Single changes to an antibody Fv directed at an anti-anti-sigma factor

The target is an anti-anti-sigma factor from Burkholderiales.

Target sequence: MLILPQALTQTQATQSLAGLAAEMANEGEQVVVDVAPLAQFDSVALAVLLALHRQAQALGKSLQLQGTPPRLADLARLYGVSDLLGLAPAVAPAGPR

Starting Fv, numbered sequentially along each chain: VH: QVQLVQSGAEVKKPGASVKVSCKASGYTFTLALIHWVRQAPGQGLEWMGRILPEYDITKYAPRLQDRVTMTRDTSTSTVYMELSSLRSEDTAVYYCARPYRYRGWYWGQGTTVTVSS VL: DVVMTQSPLSLPVTLGQPASISCKSSQSLLRSNGNNGLNWFQQRPGQSPRRLIYWASNRLSGVPDRFSGSGSGTDFTLKISRVEAEDVGVYYCMQSLTAEYTFGQGTRLEIK

Modelled complex:
Amino acid sequence: MLILPQALTQTQATQSLAGLAAEMANEGEQVVVDVAPLAQFDSVALAVLLALHRQAQALGKSLQLQGTPPRLADLARLYGVSDLLGLAPAVAPAGPR
Amino acid sequence: QVQLVQSGAEVKKPGASVKVSCKASGYTFTLALIHWVRQAPGQGLEWMGRILPEYDITKYAPRLQDRVTMTRDTSTSTVYMELSSLRSEDTAVYYCARPYRYRGWYWGQGTTVTVSS
Amino acid sequence: DVVMTQSPLSLPVTLGQPASISCKSSQSLLRSNGNNGLNWFQQRPGQSPRRLIYWASNRLSGVPDRFSGSGSGTDFTLKISRVEAEDVGVYYCMQSLTAEYTFGQGTRLEIK
Repeated sequence: MLILPQALTQTQATQSLAGLAAEMANEGEQVVVDVAPLAQFDSVALAVLLALHRQAQALGKSLQLQGTPPRLADLARLYGVSDLLGLAPAVAPAGPR
Repeated sequence: QVQLVQSGAEVKKPGASVKVSCKASGYTFTLALIHWVRQAPGQGLEWMGRILPEYDITKYAPRLQDRVTMTRDTSTSTVYMELSSLRSEDTAVYYCARPYRYRGWYWGQGTTVTVSS
Repeated sequence: DVVMTQSPLSLPVTLGQPASISCKSSQSLLRSNGNNGLNWFQQRPGQSPRRLIYWASNRLSGVPDRFSGSGSGTDFTLKISRVEAEDVGVYYCMQSLTAEYTFGQGTRLEIK
């Protein structure tokens, strides 16, 4: 399980992304990301989560968020990325292999 | 399209080493994991390990970790699997494989390694 | 080390009849989200393996609906409702729960 840091702002985003991508490689095919620790964030956190999602797909893995703070979920809805982050109501997996 | 092209067949003596290459093409050689899987004649598949070429991060099957080394050359989009202290039991077809989005896998054509005295 | 055990190892089948392959793991493959880290691969004669089923029961695109996967935890099954000639080959289960993947021994499906 990947555990997000307490803060994700512009400065931390670059370092956090590289470290989380490396940790993701050591997970099984299904990667759970614990978002609950995240307390200090802005829209950059959405960009980091979307980048992690893209990286998981490149690794042949799937990413599932858990413990998403309500404020971050609201922010994702405001920016129209809830579906991309898997924060909307459950949807059947898309895309063939 | 993603394509994995492996080096040619090899014949080795016990105690030697073998290094098999796997060249990726079609799209960017990036954060994709490359796995190595072998298959002895008439036997099942055995996962050997994998490498994340971007960061040179490896994980090996515990049974092989003392003898296997995986490396890469990002300039040629190529990964390598080296197996040392070869035994006759290491006679197999060696595959590189890449998990891909939508949960499919791309496989190399296989490399036959024969270990005989 | 997660050990995967298949049965039977050899499965002769009459065309048009069902086939069933069992896979057992030495530890649970069930994740907290309800998914299982269990996969089925097919290797036709002379070909590289291909993934048929991911996460116990999900068919990949292009896999015929006569293939179905079921099971949870430690016990899993691959079923073929009506075997066709093109189904000849070896079938492997594989666990992907951990970063250290492991295959079952394989089940050779042959036409009688």

Every structure and outcome here is computed: a prediction, not an assay, decides how each variant fares.

1. For the H:R103Q variant, binding is predicted to be about the same as for the starting design (H: and L: mark the heavy and light chains, and unprefixed residues are the target's). In CDR-H3, the arginine only grazes S62, and the glutamine only grazes R97. Elsewhere, L:N33 takes over a hydrogen bond to Q30 from L:N35, and L:W55 loses one to E29. The position appears peripheral, and the starting design remains the reference against which changes are judged.

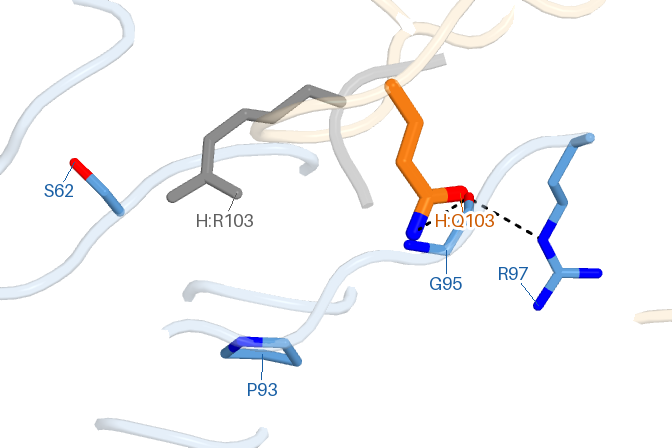
H:R103Q with target residues S62, P93, G95 and R97, showing the old side chain in gray, the new in orange and the target in blue. Here and below, any dashes link polar atoms that lie close in one sampled model; some don't hold up in repeat predictions, and the text doesn't count them.

2. H:Y102I brings a predicted gain in complex formation. The tyrosine makes no stable contact with the target, whereas isoleucine rests against E29, K61 and S62. Its CDR-H3 neighbours also engage: H:Y100 meets Q57 and A58, and H:R101 forms a backbone-to-backbone hydrogen bond with Q57. The compact, branched side chain probably fits where the ring cannot, letting the loop settle against the end of a target helix. This variant becomes the reference.

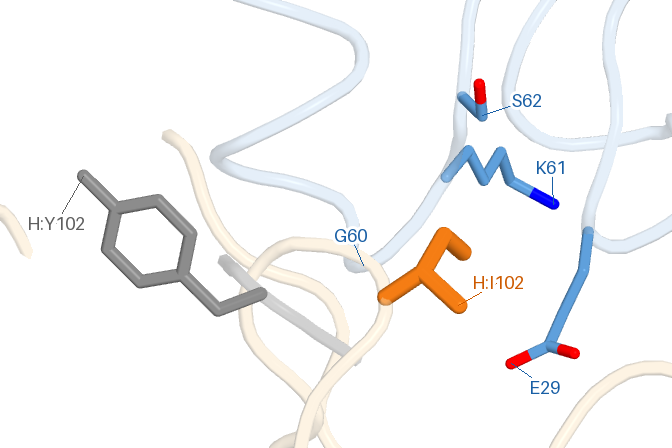
H:Y102I with target residues E29, G60, K61 and S62, the old binder superimposed on the new pose.

3. When H:I102S is applied, binding is expected to weaken. Serine keeps none of isoleucine's contacts with E29, K61 and S62. H:Y100 also leaves Q57 and A58, and L:W55 no longer lies against E29. Removing the tyrosine ring is evidently not enough, and the site seems to need some nonpolar bulk. The reference keeps isoleucine.

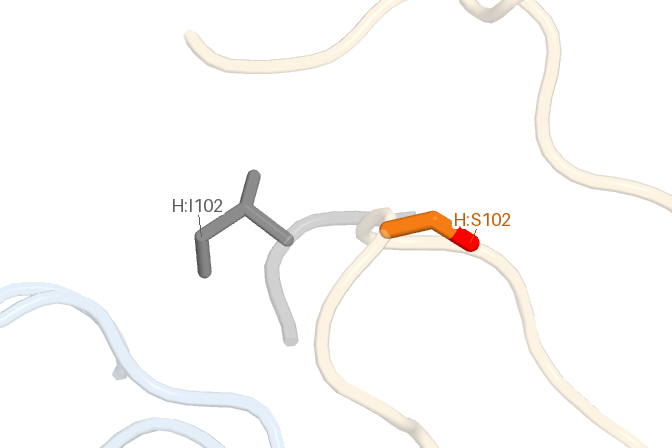
H:I102S, with the old binder superimposed on the new pose.

4. With L:A99Y, the binder's modelled hold on the target loosens. This CDR-L3 alanine touches both N26 and E27, where a target helix runs into a loop. Tyrosine, despite its size, retains only N26. A methyl group probably allows a closer approach than an aromatic ring does, and alanine stays.

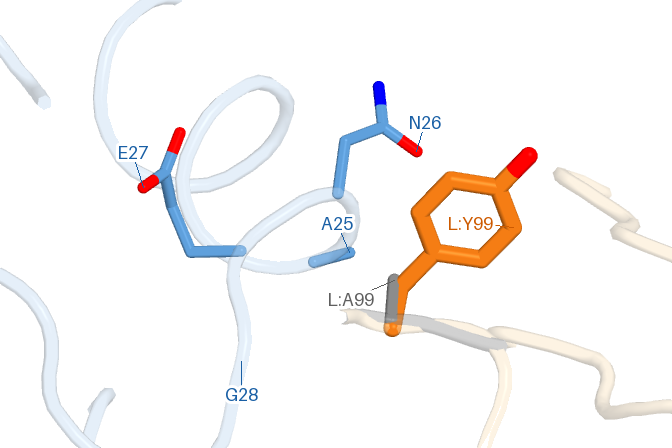
L:A99Y beside target residues A25, N26, E27 and G28.

5. The L:Y54I variant is predicted to bind worse than the reference. This framework tyrosine merely brushes P96, and isoleucine has no lasting target contact. The clearer difference is next door, where L:W55 loses its hydrogen bond to E29 and its packing against E29 and Q30. The tyrosine, which is retained, may therefore serve mainly to position the tryptophan.

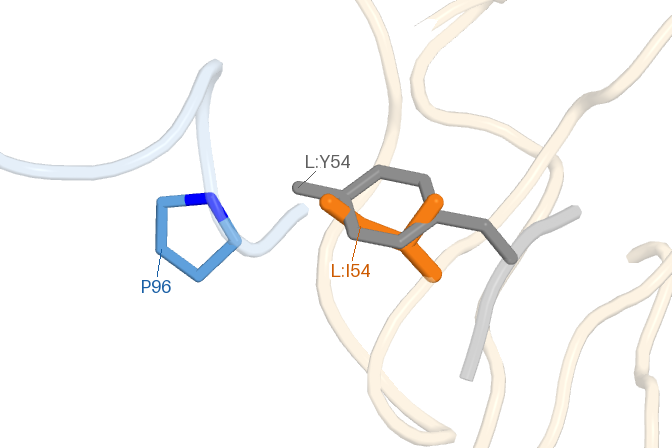
L:Y54I with target residue P96.

6. The computed consequence of H:P99V is a loss in complex formation. Proline and valine both sit against G60, although L:W55 gives up its packing on E29 in the variant. The direct contact does not explain the result. Proline restricts the backbone and may help shape CDR-H3 in a way valine cannot. The change is dropped.

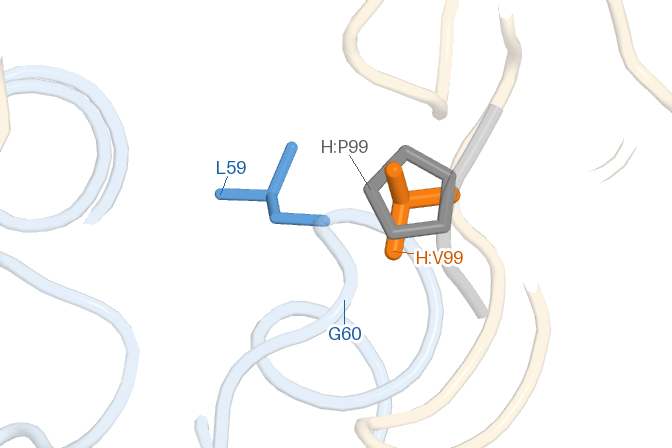
H:P99V with target residues L59 and G60.

7. When L:L97H is introduced, the predicted association weakens. Leucine and histidine alike only skim G28, yet H:I102, L:W55 and L:Y101 all cease to pack against E29. The effect looks indirect: a polar ring at this point in CDR-L3 may disturb the side chains that surround the target glutamate. Leucine stays in the reference.

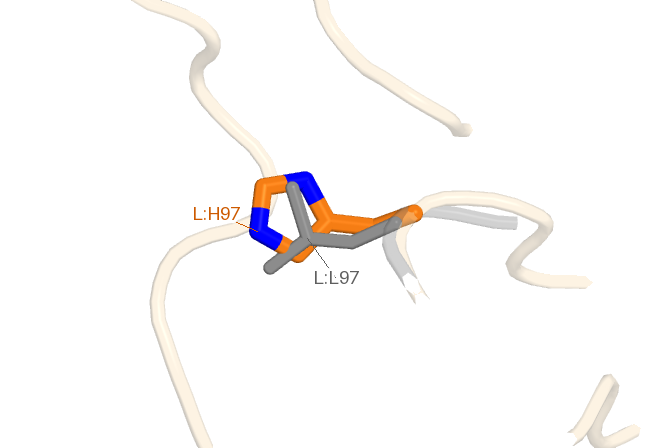
L:L97H in close-up.

8. With L:S96N, the predicted hold on the target loosens greatly. Like serine, asparagine packs against E29 and hydrogen bonds to it, with a backbone-to-backbone bond as well. Further away, H:L52 gains contact with A25, but H:Y100 loses Q57 and A58, and L:W55 loses its packing on E29. Making room for the larger amide probably shifts the target against the other loops, so preserving local bonds is no guarantee of a good fit. Serine is kept.

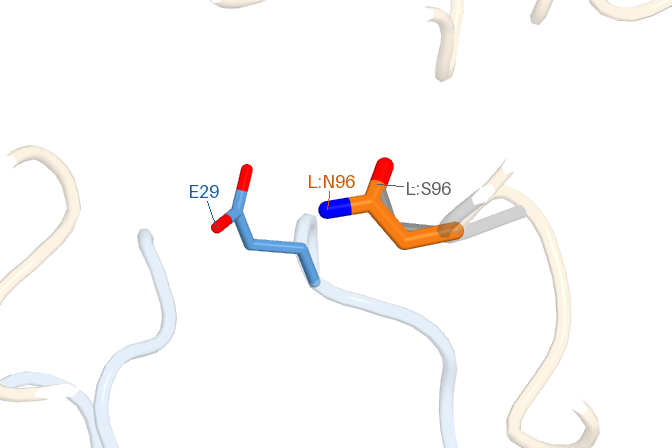
L:S96N with target residue E29.

9. For the L:S96I variant, computed binding is far worse. No reliable arrangement of the complex emerges, so new contacts cannot be described. Isoleucine is bulkier than serine and has no side-chain group that can hydrogen bond to E29, which is consistent with a tight, polar site. The reference is unchanged.

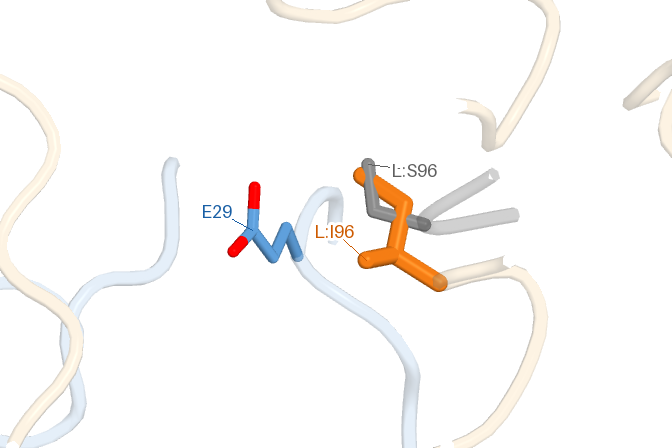
L:S96I with target residue E29.

10. H:Y100R leads to a predicted loss in complex formation. The tyrosine lies against Q57 and A58, while arginine finds no steady partner, and the backbone hydrogen bond between H:R101 and Q57 disappears. A flat ring probably suits this uncharged patch of helix better than a flexible, charged chain, and may steady the adjacent backbone. Tyrosine remains.

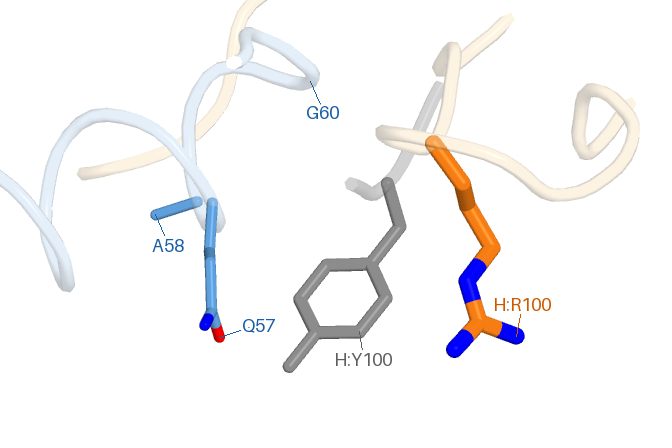
H:Y100R with target residues Q57, A58 and G60.

11. When H:L31K is applied, binding is expected to strengthen. Both residues hydrogen bond to Q55 through the CDR-H1 backbone, so the contacts do not account for the gain. One possibility is that the side chain faces solvent, where lysine is more at home than leucine. The variant, which also carries H:Y102I, becomes the reference.

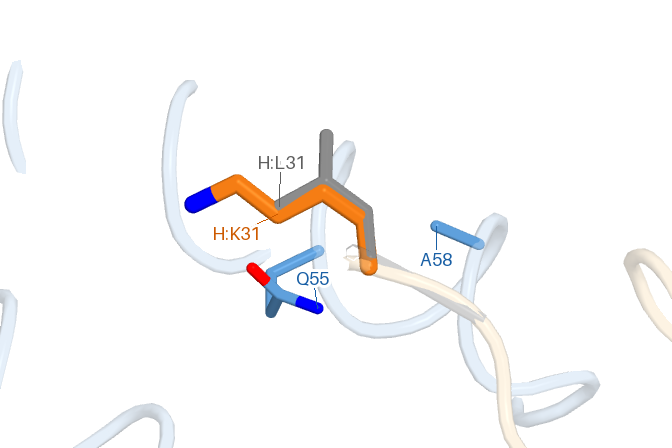
H:L31K with target residues Q55 and A58.

12. With H:L52F, the modelled hold on the target tightens. Leucine at this CDR-H2 position contacts L59, and phenylalanine keeps that contact while adding A25. The larger ring appears to bridge nonpolar side chains on two target helices, covering more of the hydrophobic surface between them. The change joins H:L31K+H:Y102I in the reference.

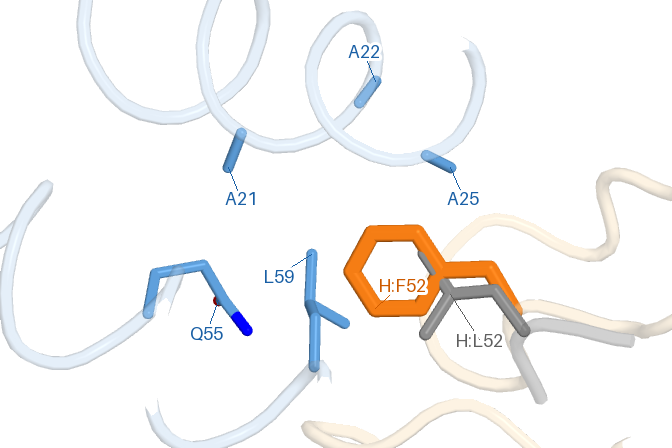
H:L52F with target residues A21, A22, A25, Q55 and L59.

13. The L:S96K variant is predicted to bind far worse, and the binder cannot be placed on the target with confidence. Lysine might seem a natural partner for the acidic E29, but a salt bridge needs suitable geometry as well as opposite charges. Amide, hydrophobic and basic replacements all fare badly here, and all are larger than serine, which suggests that space is the constraint. Serine stays.

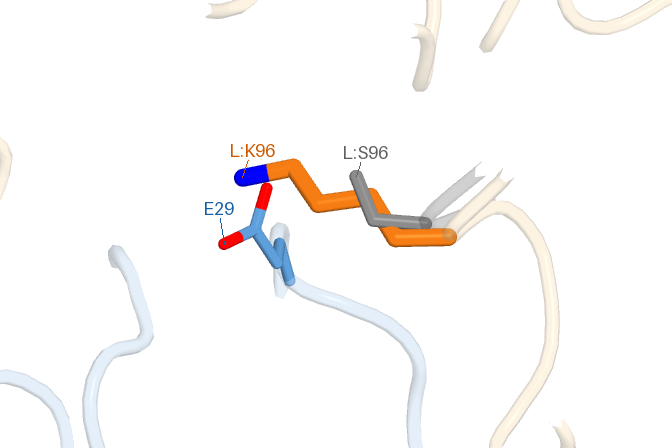
L:S96K with target residue E29, the variant superimposed on the earlier design's pose.

14. H:P99W causes a large predicted loss in complex formation. Tryptophan keeps proline's contact with G60, adds a hydrogen bond to that residue's backbone and reaches E29. However, H:Y100 comes away from Q57 and A58, and H:R101 loses its backbone bond to Q57. As with valine, the loop probably misses proline's constraint, and here the added bulk may also displace its neighbours. The reference keeps proline.

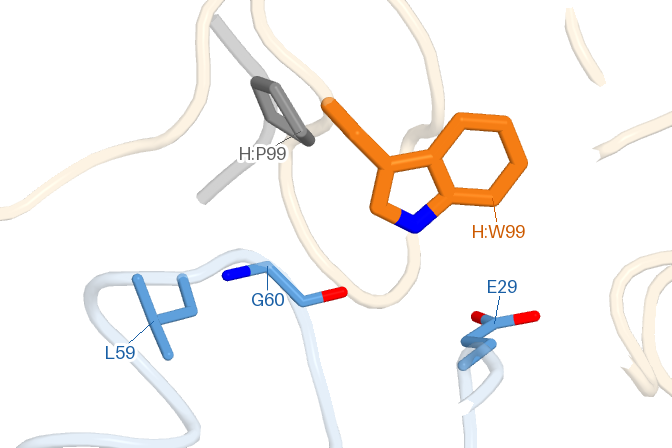
H:P99W with target residues E29, L59 and G60.

15. When H:I57L is applied, predicted binding stays about the same. Isoleucine and leucine both rest on A22 from CDR-H2. They match in size and are similarly hydrophobic, and this contact seems indifferent to where the side chain branches. The change is not carried forward.

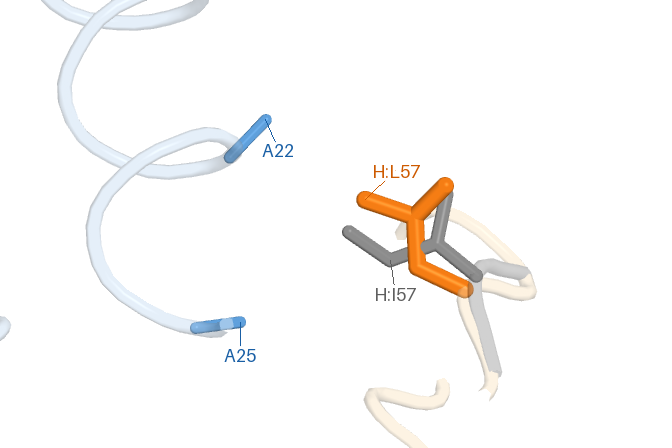
H:I57L with target residues A22 and A25.

The best design of the series is H:L31K+H:L52F+H:Y102I. It is predicted to bind far better than the starting Fv, and its interface is modelled with confidence.

Final sequence: VH: QVQLVQSGAEVKKPGASVKVSCKASGYTFTKALIHWVRQAPGQGLEWMGRIFPEYDITKYAPRLQDRVTMTRDTSTSTVYMELSSLRSEDTAVYYCARPYRIRGWYWGQGTTVTVSS VL: DVVMTQSPLSLPVTLGQPASISCKSSQSLLRSNGNNGLNWFQQRPGQSPRRLIYWASNRLSGVPDRFSGSGSGTDFTLKISRVEAEDVGVYYCMQSLTAEYTFGQGTRLEIK

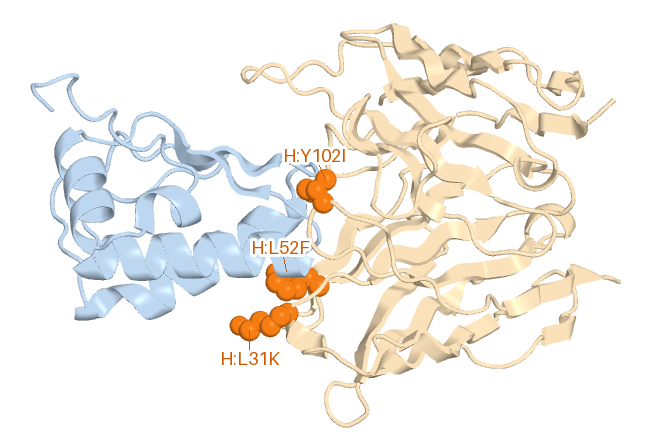
The whole final complex, with the target in pale blue, the binder in pale orange and the side chains that differ from the start as orange spheres.

Against this target, the predictions favor a close-fitting site around E29. A small serine at L:S96 hydrogen bonds to the glutamate, L:R51 supplies a salt bridge, L:W55 adds a hydrogen bond and packing, and L:Y101 and H:I102 lie alongside. Nearby, the small L:A99 meets N26 and E27, L:R31 touches Q30, and the polar L:N33 hydrogen bonds to Q30 and Q64.

Along the target stretch from Q57 to S62, they favor a CDR-H3 with proline at H:P99, an aromatic ring at H:Y100 and a medium-sized aliphatic side chain at H:I102, with the backbone of H:R101 bonded to Q57. On the helical face, an aromatic H:F52 spans A25 and L59, either isoleucine or leucine serves at H:I57, and H:K31 is preferred to leucine for reasons that remain unclear. H:L33 also covers L59, while H:R50 and H:Y55 hydrogen bond to the helix bearing A18, A25 and N26, although no variant tests these three positions.

The predictions disfavor larger residues at L:S96 and tryptophan at H:P99 most strongly. They also argue against valine at H:P99, a ring at L:A99, arginine at H:Y100, and tyrosine or serine at H:I102. L:Y54 and L:L97 are best kept as well: they scarcely reach the target, but appear to support the residues that enclose E29.